Mutating a helical minibinder against a Lactobacillales glycosyltransferase

The starting design is a 77-residue minibinder that rests mainly on its first and fourth helices. Its target is a glycosyltransferase from Lactobacillales, possibly a single domain of the enzyme.

Target sequence: MIFVIVGTHEQQFNRLLIAMDGLVQKSVINEPVILQTGFSDYIPQNCQWKKFLTAQEIESNIKQARIVITHGGPASFIASLQVGKIPIVVPRQKKYGEHINNHQLDFVKFIEKKQNNIIPVYDIRNLENIIINYDSEVKKKDNKGLTNTQNFNQKFSEIVDDIFPK

Starting design: MSEEELEIIEELIRPILGEDEDDEEAQATRDELLKKVREAGSVSEVLQIFKDVESEVEDPYLAEGVEDIAEVIAYLL

Structure prediction before any mutation:
Amino acid sequence: MIFVIVGTHEQQFNRLLIAMDGLVQKSVINEPVILQTGFSDYIPQNCQWKKFLTAQEIESNIKQARIVITHGGPASFIASLQVGKIPIVVPRQKKYGEHINNHQLDFVKFIEKKQNNIIPVYDIRNLENIIINYDSEVKKKDNKGLTNTQNFNQKFSEIVDDIFPK
Amino acid sequence: MSEEELEIIEELIRPILGEDEDDEEAQATRDELLKKVREAGSVSEVLQIFKDVESEVEDPYLAEGVEDIAEVIAYLL
């Protein structure tokens, strides 16, 4: 299955949700898709969805997913890396009204350049080909594990509690 | 803390915080983080510095930036 996390930012992220729903409708994706929709008001027609998930639900879905797709928040995409899965990362962009600034866009560009451990999608039109070719895209990436797991595990628990309120 | 670790931390801080000359809080936050990080003896101290600074920041979007950098530091180092 494919698991999608848009985060809990108050701005809409319908660009990603609509794209995913459309790919299922067109039978480009033929496996279950679960969307964490947050504050976005688009209602998926072809995917399972829930606005907010618990930390345990997020962890379970990331472990079960074949592909994890996240917004540009490090808590979300690092959670995928922690279970050995290279995430597809769609950063929120100011020009689409998805964030007040381009923090996520700039951050994801920096991480891709320095770490080569995520698959960024800046133009949503590229999402279809990236999903279809996911296994090939992963082979191009550096999948090094954590170098400081103890520090991250402590920080991650705090981040998940802050981002995904119960 | 090694000089290499310090350079990675500084490289994460500079491009993400305080690039806007008109955002005085962001520039002050960047300068405070750079100063305190250079005085820190360990990555654990750096993570605590980021947590403390985040709690003092008024702009929630600046606080998001501070937290995101801390998350990457914890993952990389």

Binder helix 1 lays E11, L12 and I16 along the target helix bearing H103, F107 and F110, with a salt bridge from E11 to target K114. Helix 4 runs from the target loops around H9 and H99, across target P74 and A75, to target I78 and L81. The structures are predictions, and every binding change is a computational estimate from them, with nothing measured.

1. E64D/A74S shortens a glutamate that hydrogen bonds to target H9 and H99, and adds a hydroxyl to an alanine lying against target N151. The pair is predicted to be tolerated, ranking about level with the start, which stays in place. D64 has no lasting contact, while the S74 backbone hydrogen bonds to target K155. The histidine bonds may therefore be dispensable, unless the serine offsets their loss.

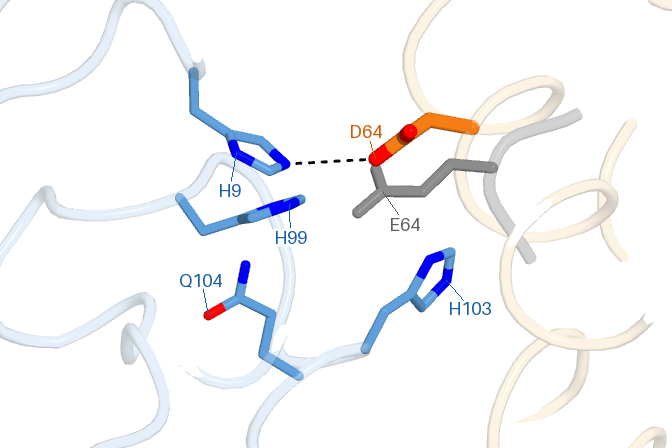
E64D beside target H9, H99, H103 and Q104, with the old side chain gray, the new one orange and target residues blue. Dashes in these pictures mark polar contacts in a single prediction; only those that persist from model to model count as bonds in the text.

2. In A70P/L76Q, the original alanine grazes target K155, and the leucine meets target Q115 and bonds through its backbone to T147. The design ranks far lower than the start. No reliable placement emerges. Proline probably disrupts helix 4, since it lacks a backbone amide hydrogen, though losing the leucine could also matter.

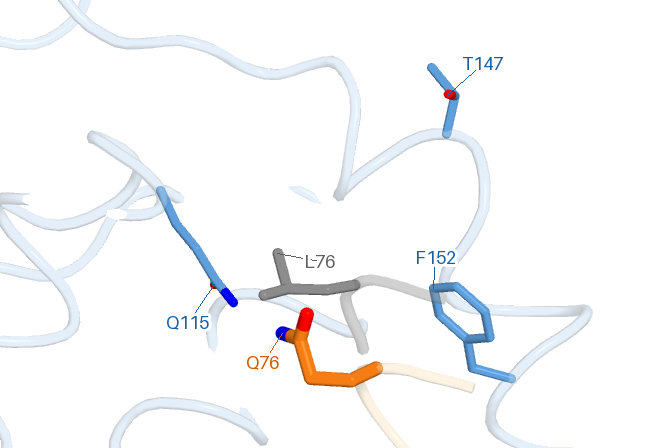
L76Q with target Q115, T147 and F152.

3. P15L/D68V replaces a proline with no stable target contact and an aspartate that sits against target P74, H103 and F107, hydrogen bonding to the histidine. Predicted binding is worse than for the start. L15 reaches target D106 and F110, but V68 keeps only P74. The loss at 68 plausibly outweighs the new helix 1 packing.

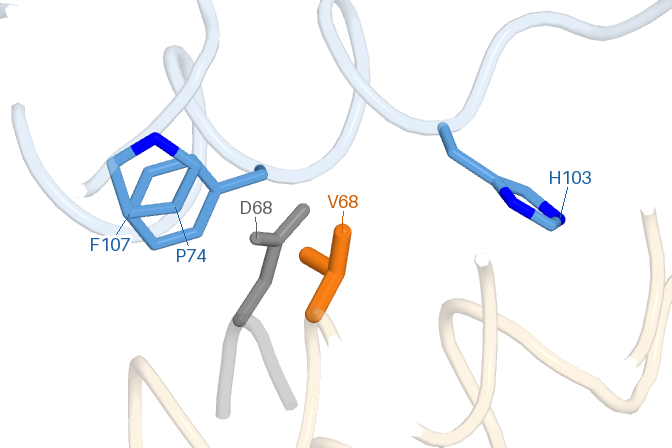
D68V with target P74, H103 and F107.

4. L12Q/D68S changes the same aspartate, along with the leucine resting on target F110. The calculation strongly disfavors this relative to the start. The bound arrangement is too uncertain to interpret, but glutamine is likely a poorer partner for an aromatic ring, and serine may be too short to stand in for aspartate.

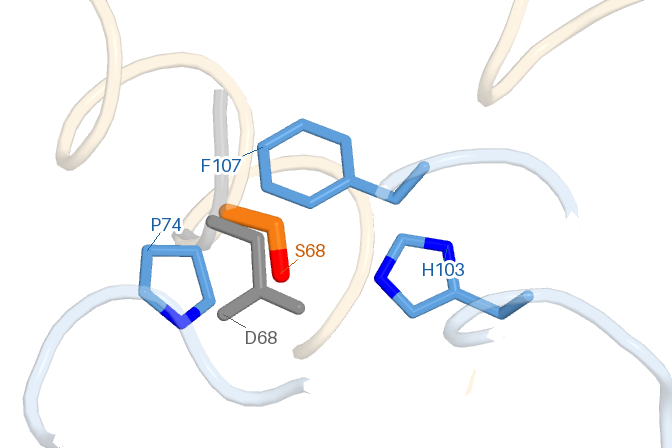
D68S laid onto the earlier design's pose, with target P74, H103 and F107.

5. L12I/E71I alters the leucine on target F110 and a glutamate that lies against target P74, A75 and I159, hydrogen bonding to the A75 backbone. This ranks far higher than the start, and both mutations are carried forward. The binder shifts: I12 stays on target F110, I71 meets A75, and binder E19 gains a hydrogen bond to the target N102 backbone. Removing a charge from a hydrophobic patch is a likely benefit, although the two mutations cannot be credited separately.

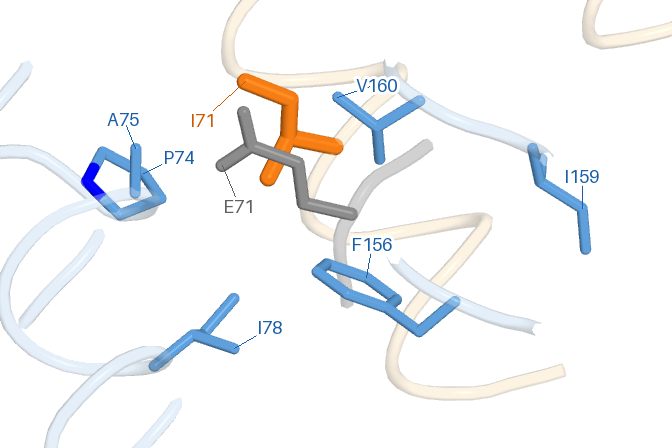
E71I among target P74, A75, I78, F156, I159 and V160.

6. K51F/Y61I exchanges a lysine touching target I163 and a tyrosine that contacts target Q11, H99 and I100, with a hydrogen bond to Q11. The design is predicted to bind far worse than the best design so far. F51 meets target I159, I61 retains only I100, and binder E19 leaves target N102. Isoleucine presumably lacks the reach and hydroxyl needed to span these loops.

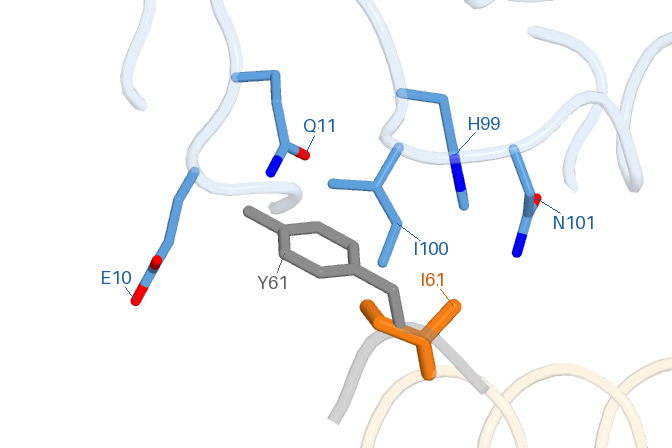
Y61I beside target E10, Q11, H99, I100 and N101.

7. D68F/Y75I replaces the aspartate against target P74 and F107 and a tyrosine that covers target I78, L81 and F156 while hydrogen bonding to N117. It ranks far below the best design so far, with no dependable bound structure. Phenylalanine may crowd position 68, and isoleucine cannot supply the tyrosine's ring or hydroxyl.

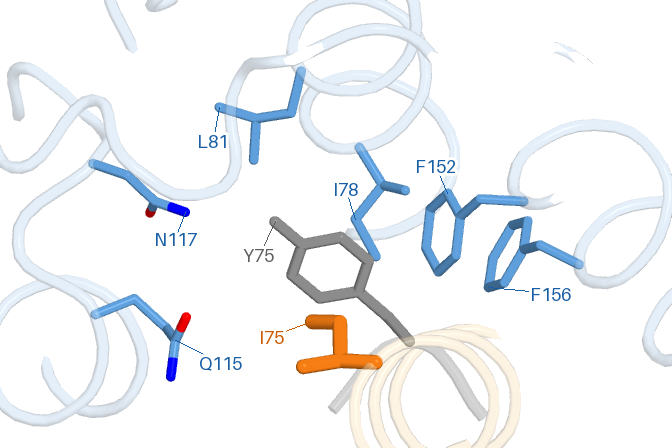
Y75I laid onto the earlier design's pose, with target I78, L81, Q115, N117, F152 and F156.

8. I12M/E67V changes the residues resting on target F110 and F164, respectively. Against the best design so far, it is predicted to be very damaging. Both new side chains keep those partners, but the binder moves, and its I16 loses target H103 and F107. Flexible methionine might seat helix 1 differently, or valine, a weak helix former, might unsettle helix 4.

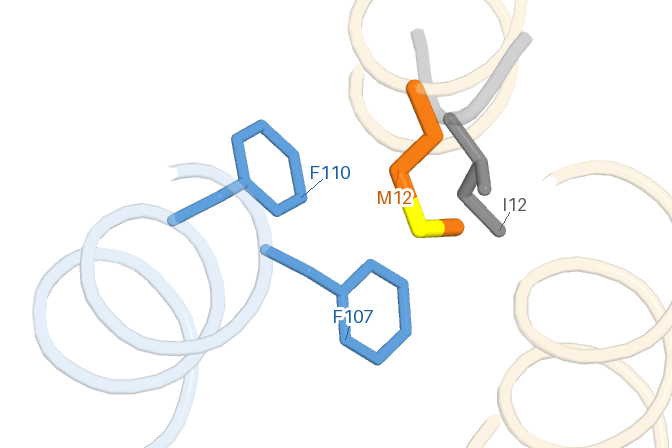
I12M with target F107 and F110.

9. K51M/I69F mutates the lysine on target I163 and an isoleucine touching target F107. Predicted binding falls far below that of the best design so far. Without a trustworthy pose, contacts cannot explain this; one possibility is that a ring at 69 is too bulky for the space beside target F107.

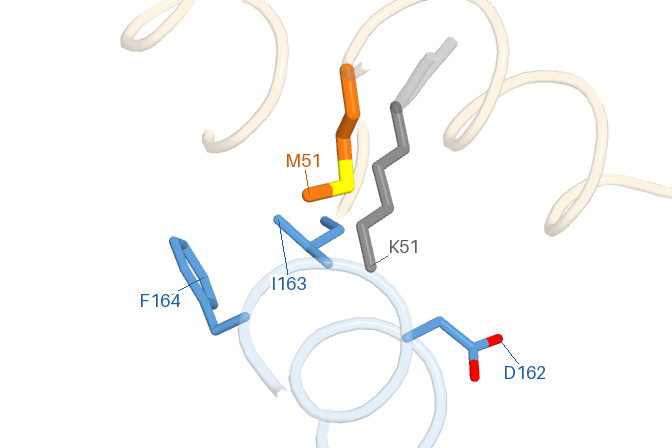
K51M with target D162, I163 and F164.

10. P15M/E67R replaces a proline that only brushes target D106 and the glutamate against target F164. The design ranks higher and becomes the best design so far, so both mutations stay. M15 lies on target D106 and F110, R67 keeps F164, and binder E11 gains a salt bridge to target K113. Methionine probably adds packing and regularizes helix 1, while arginine may suit the acidic stretch near target D162. Their shares are unresolved.

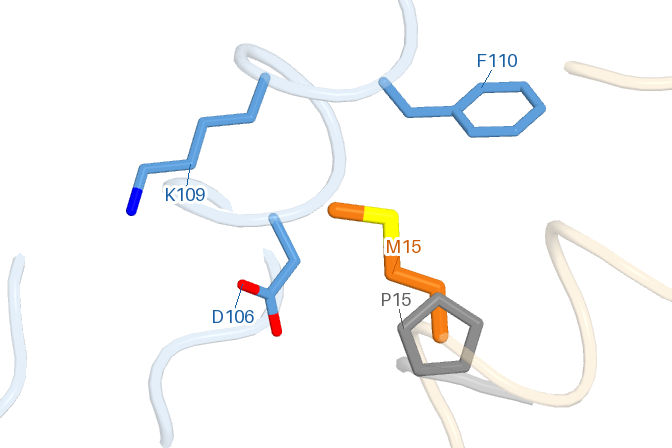
P15M with target D106, K109 and F110.

11. I16L/I71F changes two isoleucines, the first on target H103, D106 and F107, the second on target P74, A75 and F156. It is strongly disfavored against the best design so far. L16 trades packing on target H103 for a backbone hydrogen bond, F71 exchanges target P74 for F152, and binder I12 loses target F107. Shape seems to matter here, since both replacements are still hydrophobic.

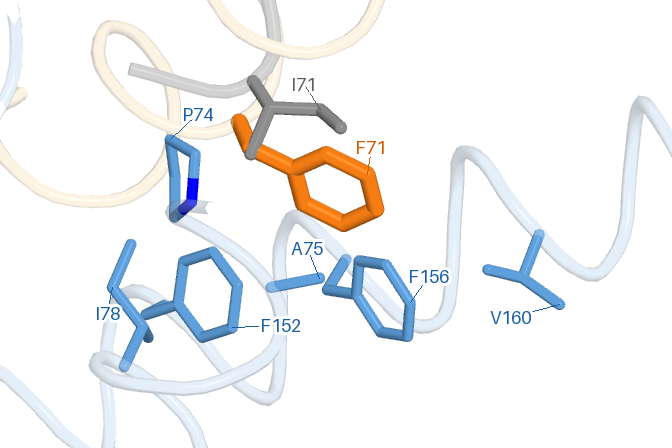
I71F among target P74, A75, I78, F152, F156 and V160.

12. I16L/L47I pairs the same helix 1 mutation with a change to the leucine touching target I163. The result ranks far lower than the best design so far. The L16 side chain retains only target F107, I47 moves to target I159, and binder I12 and M15 each lose packing. Its recurrence casts suspicion on I16L, though it is never tested alone.

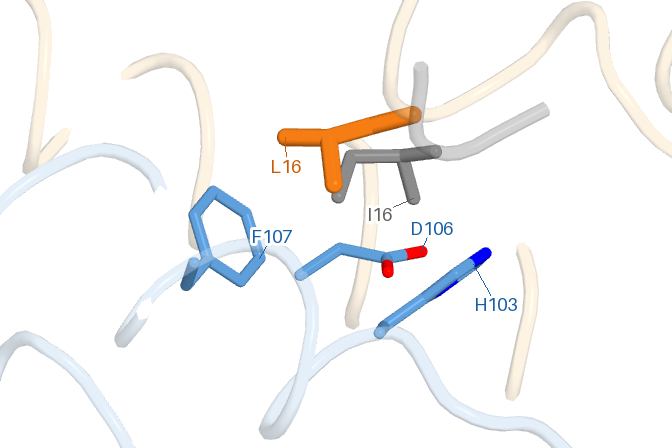
I16L with target H103, D106 and F107.

13. Y61K/E64A replaces the side chains that hydrogen bond to target Q11 and to target H9 and H99. This is predicted to diminish binding relative to the best design so far. K61 touches only target I100, and A64 has no persistent partner. Because design 1 tolerates losing the E64 bonds, the tyrosine looks like the greater loss.

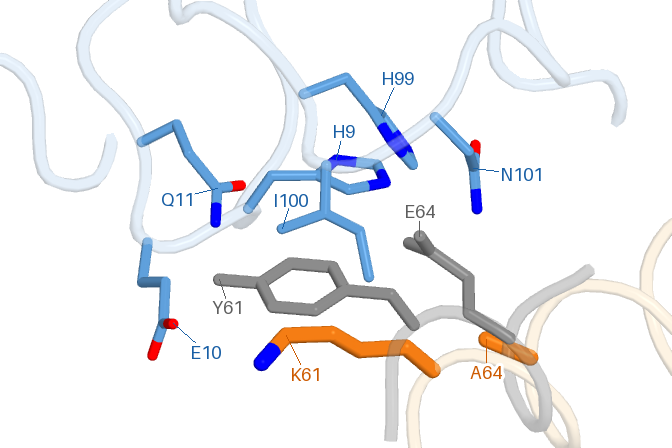
Y61K/E64A beside target H9, E10, Q11, H99, I100 and N101.

14. I8R/M15K puts positive charges in place of an isoleucine skimming target F110 and the methionine on target D106 and F110. It ranks lower than the best design so far. R8 hardly reaches target Q115, and K15 keeps the methionine's partners, but the salt bridge from binder E11 to target K113 disappears. The added charge may sit poorly near target K109, K113 and K114.

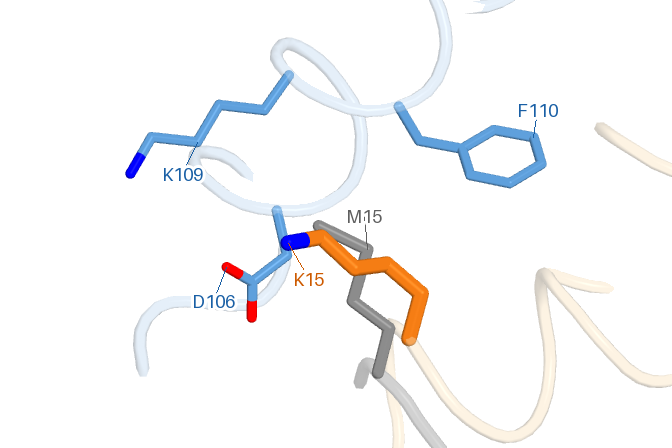
M15K with target D106, K109 and F110.

15. M15F/I71A enlarges the residue on target D106 and F110 and trims the one on target P74, A75 and F156. The calculation places it far below the best design so far. F15 adds target K109, whereas A71 makes only glancing contacts. An underfilled hydrophobic patch at 71 is a likely cost.

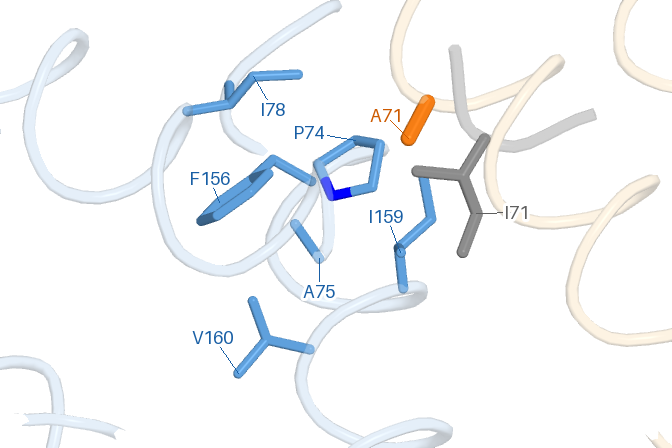
I71A among target P74, A75, I78, F156, I159 and V160.

16. I12F/E19H changes the isoleucine on target F107 and F110 and the glutamate that bonds to the target N102 backbone, close to the similarly charged D106. The pair is predicted to bind far worse than the best design so far. F12 keeps both aromatic partners, while H19 merely brushes target D106. Any relief of repulsion seems outweighed by the lost hydrogen bond or the bulk at 12.

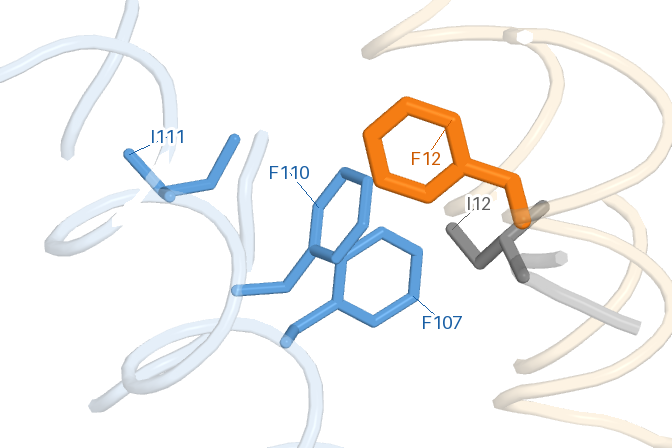
I12F with target F107, F110 and I111.

17. E19D/Y61L shortens that glutamate and replaces the tyrosine spanning target Q11, H99 and I100. Compared with the best design so far, it is heavily disfavored. D19 loses target N102 yet stays near the negative D106, and L61 holds only target I100. Both side chains are probably too short to keep their predecessors' loop contacts.

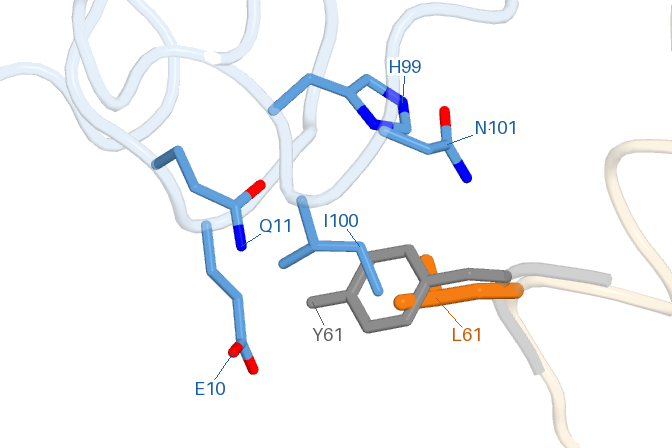
Y61L beside target E10, Q11, H99, I100 and N101.

The overall best is design 10, which carries L12I/P15M/E67R/E71I. It ranks far higher than the start, and its interface is predicted with confidence.

Final design: MSEEELEIIEEIIRMILGEDEDDEEAQATRDELLKKVREAGSVSEVLQIFKDVESEVEDPYLAEGVRDIAIVIAYLL

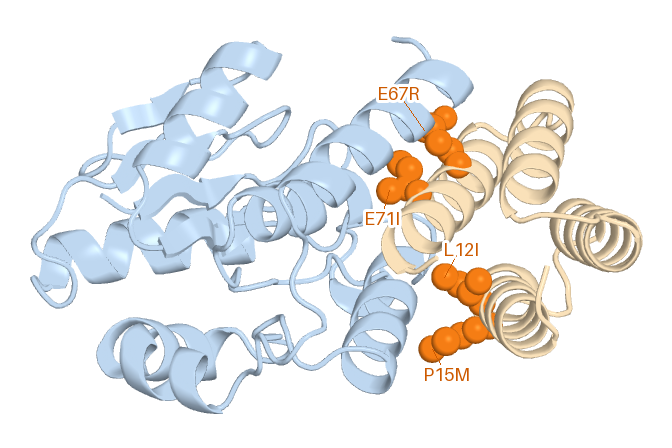
The final complex, with the target pale blue, the binder pale orange and side chains that differ from the start as orange spheres.

The predictions favor closely fitted hydrophobic side chains on two target patches, though paired mutations make each positional preference an inference. Along the target helix bearing F107 and F110, they favor isoleucine at binder positions 12 and 16 and methionine at 15, with E11 pairing with target K113 and K114. On the patch around target P74, I78 and F156, they favor a medium-sized nonpolar residue at 71, as in I71, supported by V72 and the ring of Y75. Binder L47, K51 and R67 cover target I163 and F164.

Around this packing, the favored design keeps binder D68 beside target P74, and uses side chains long enough to hydrogen bond: Y61 to target Q11, E19 to the target N102 backbone, and Y75 to target N117. Binder E64 appears more negotiable. The predictions argue against proline within helix 4, aromatic bulk at 12, 68, 69 or 71, alanine at 71, leucine at 16, added positive charge at 8 and 15, and giving up either interface tyrosine.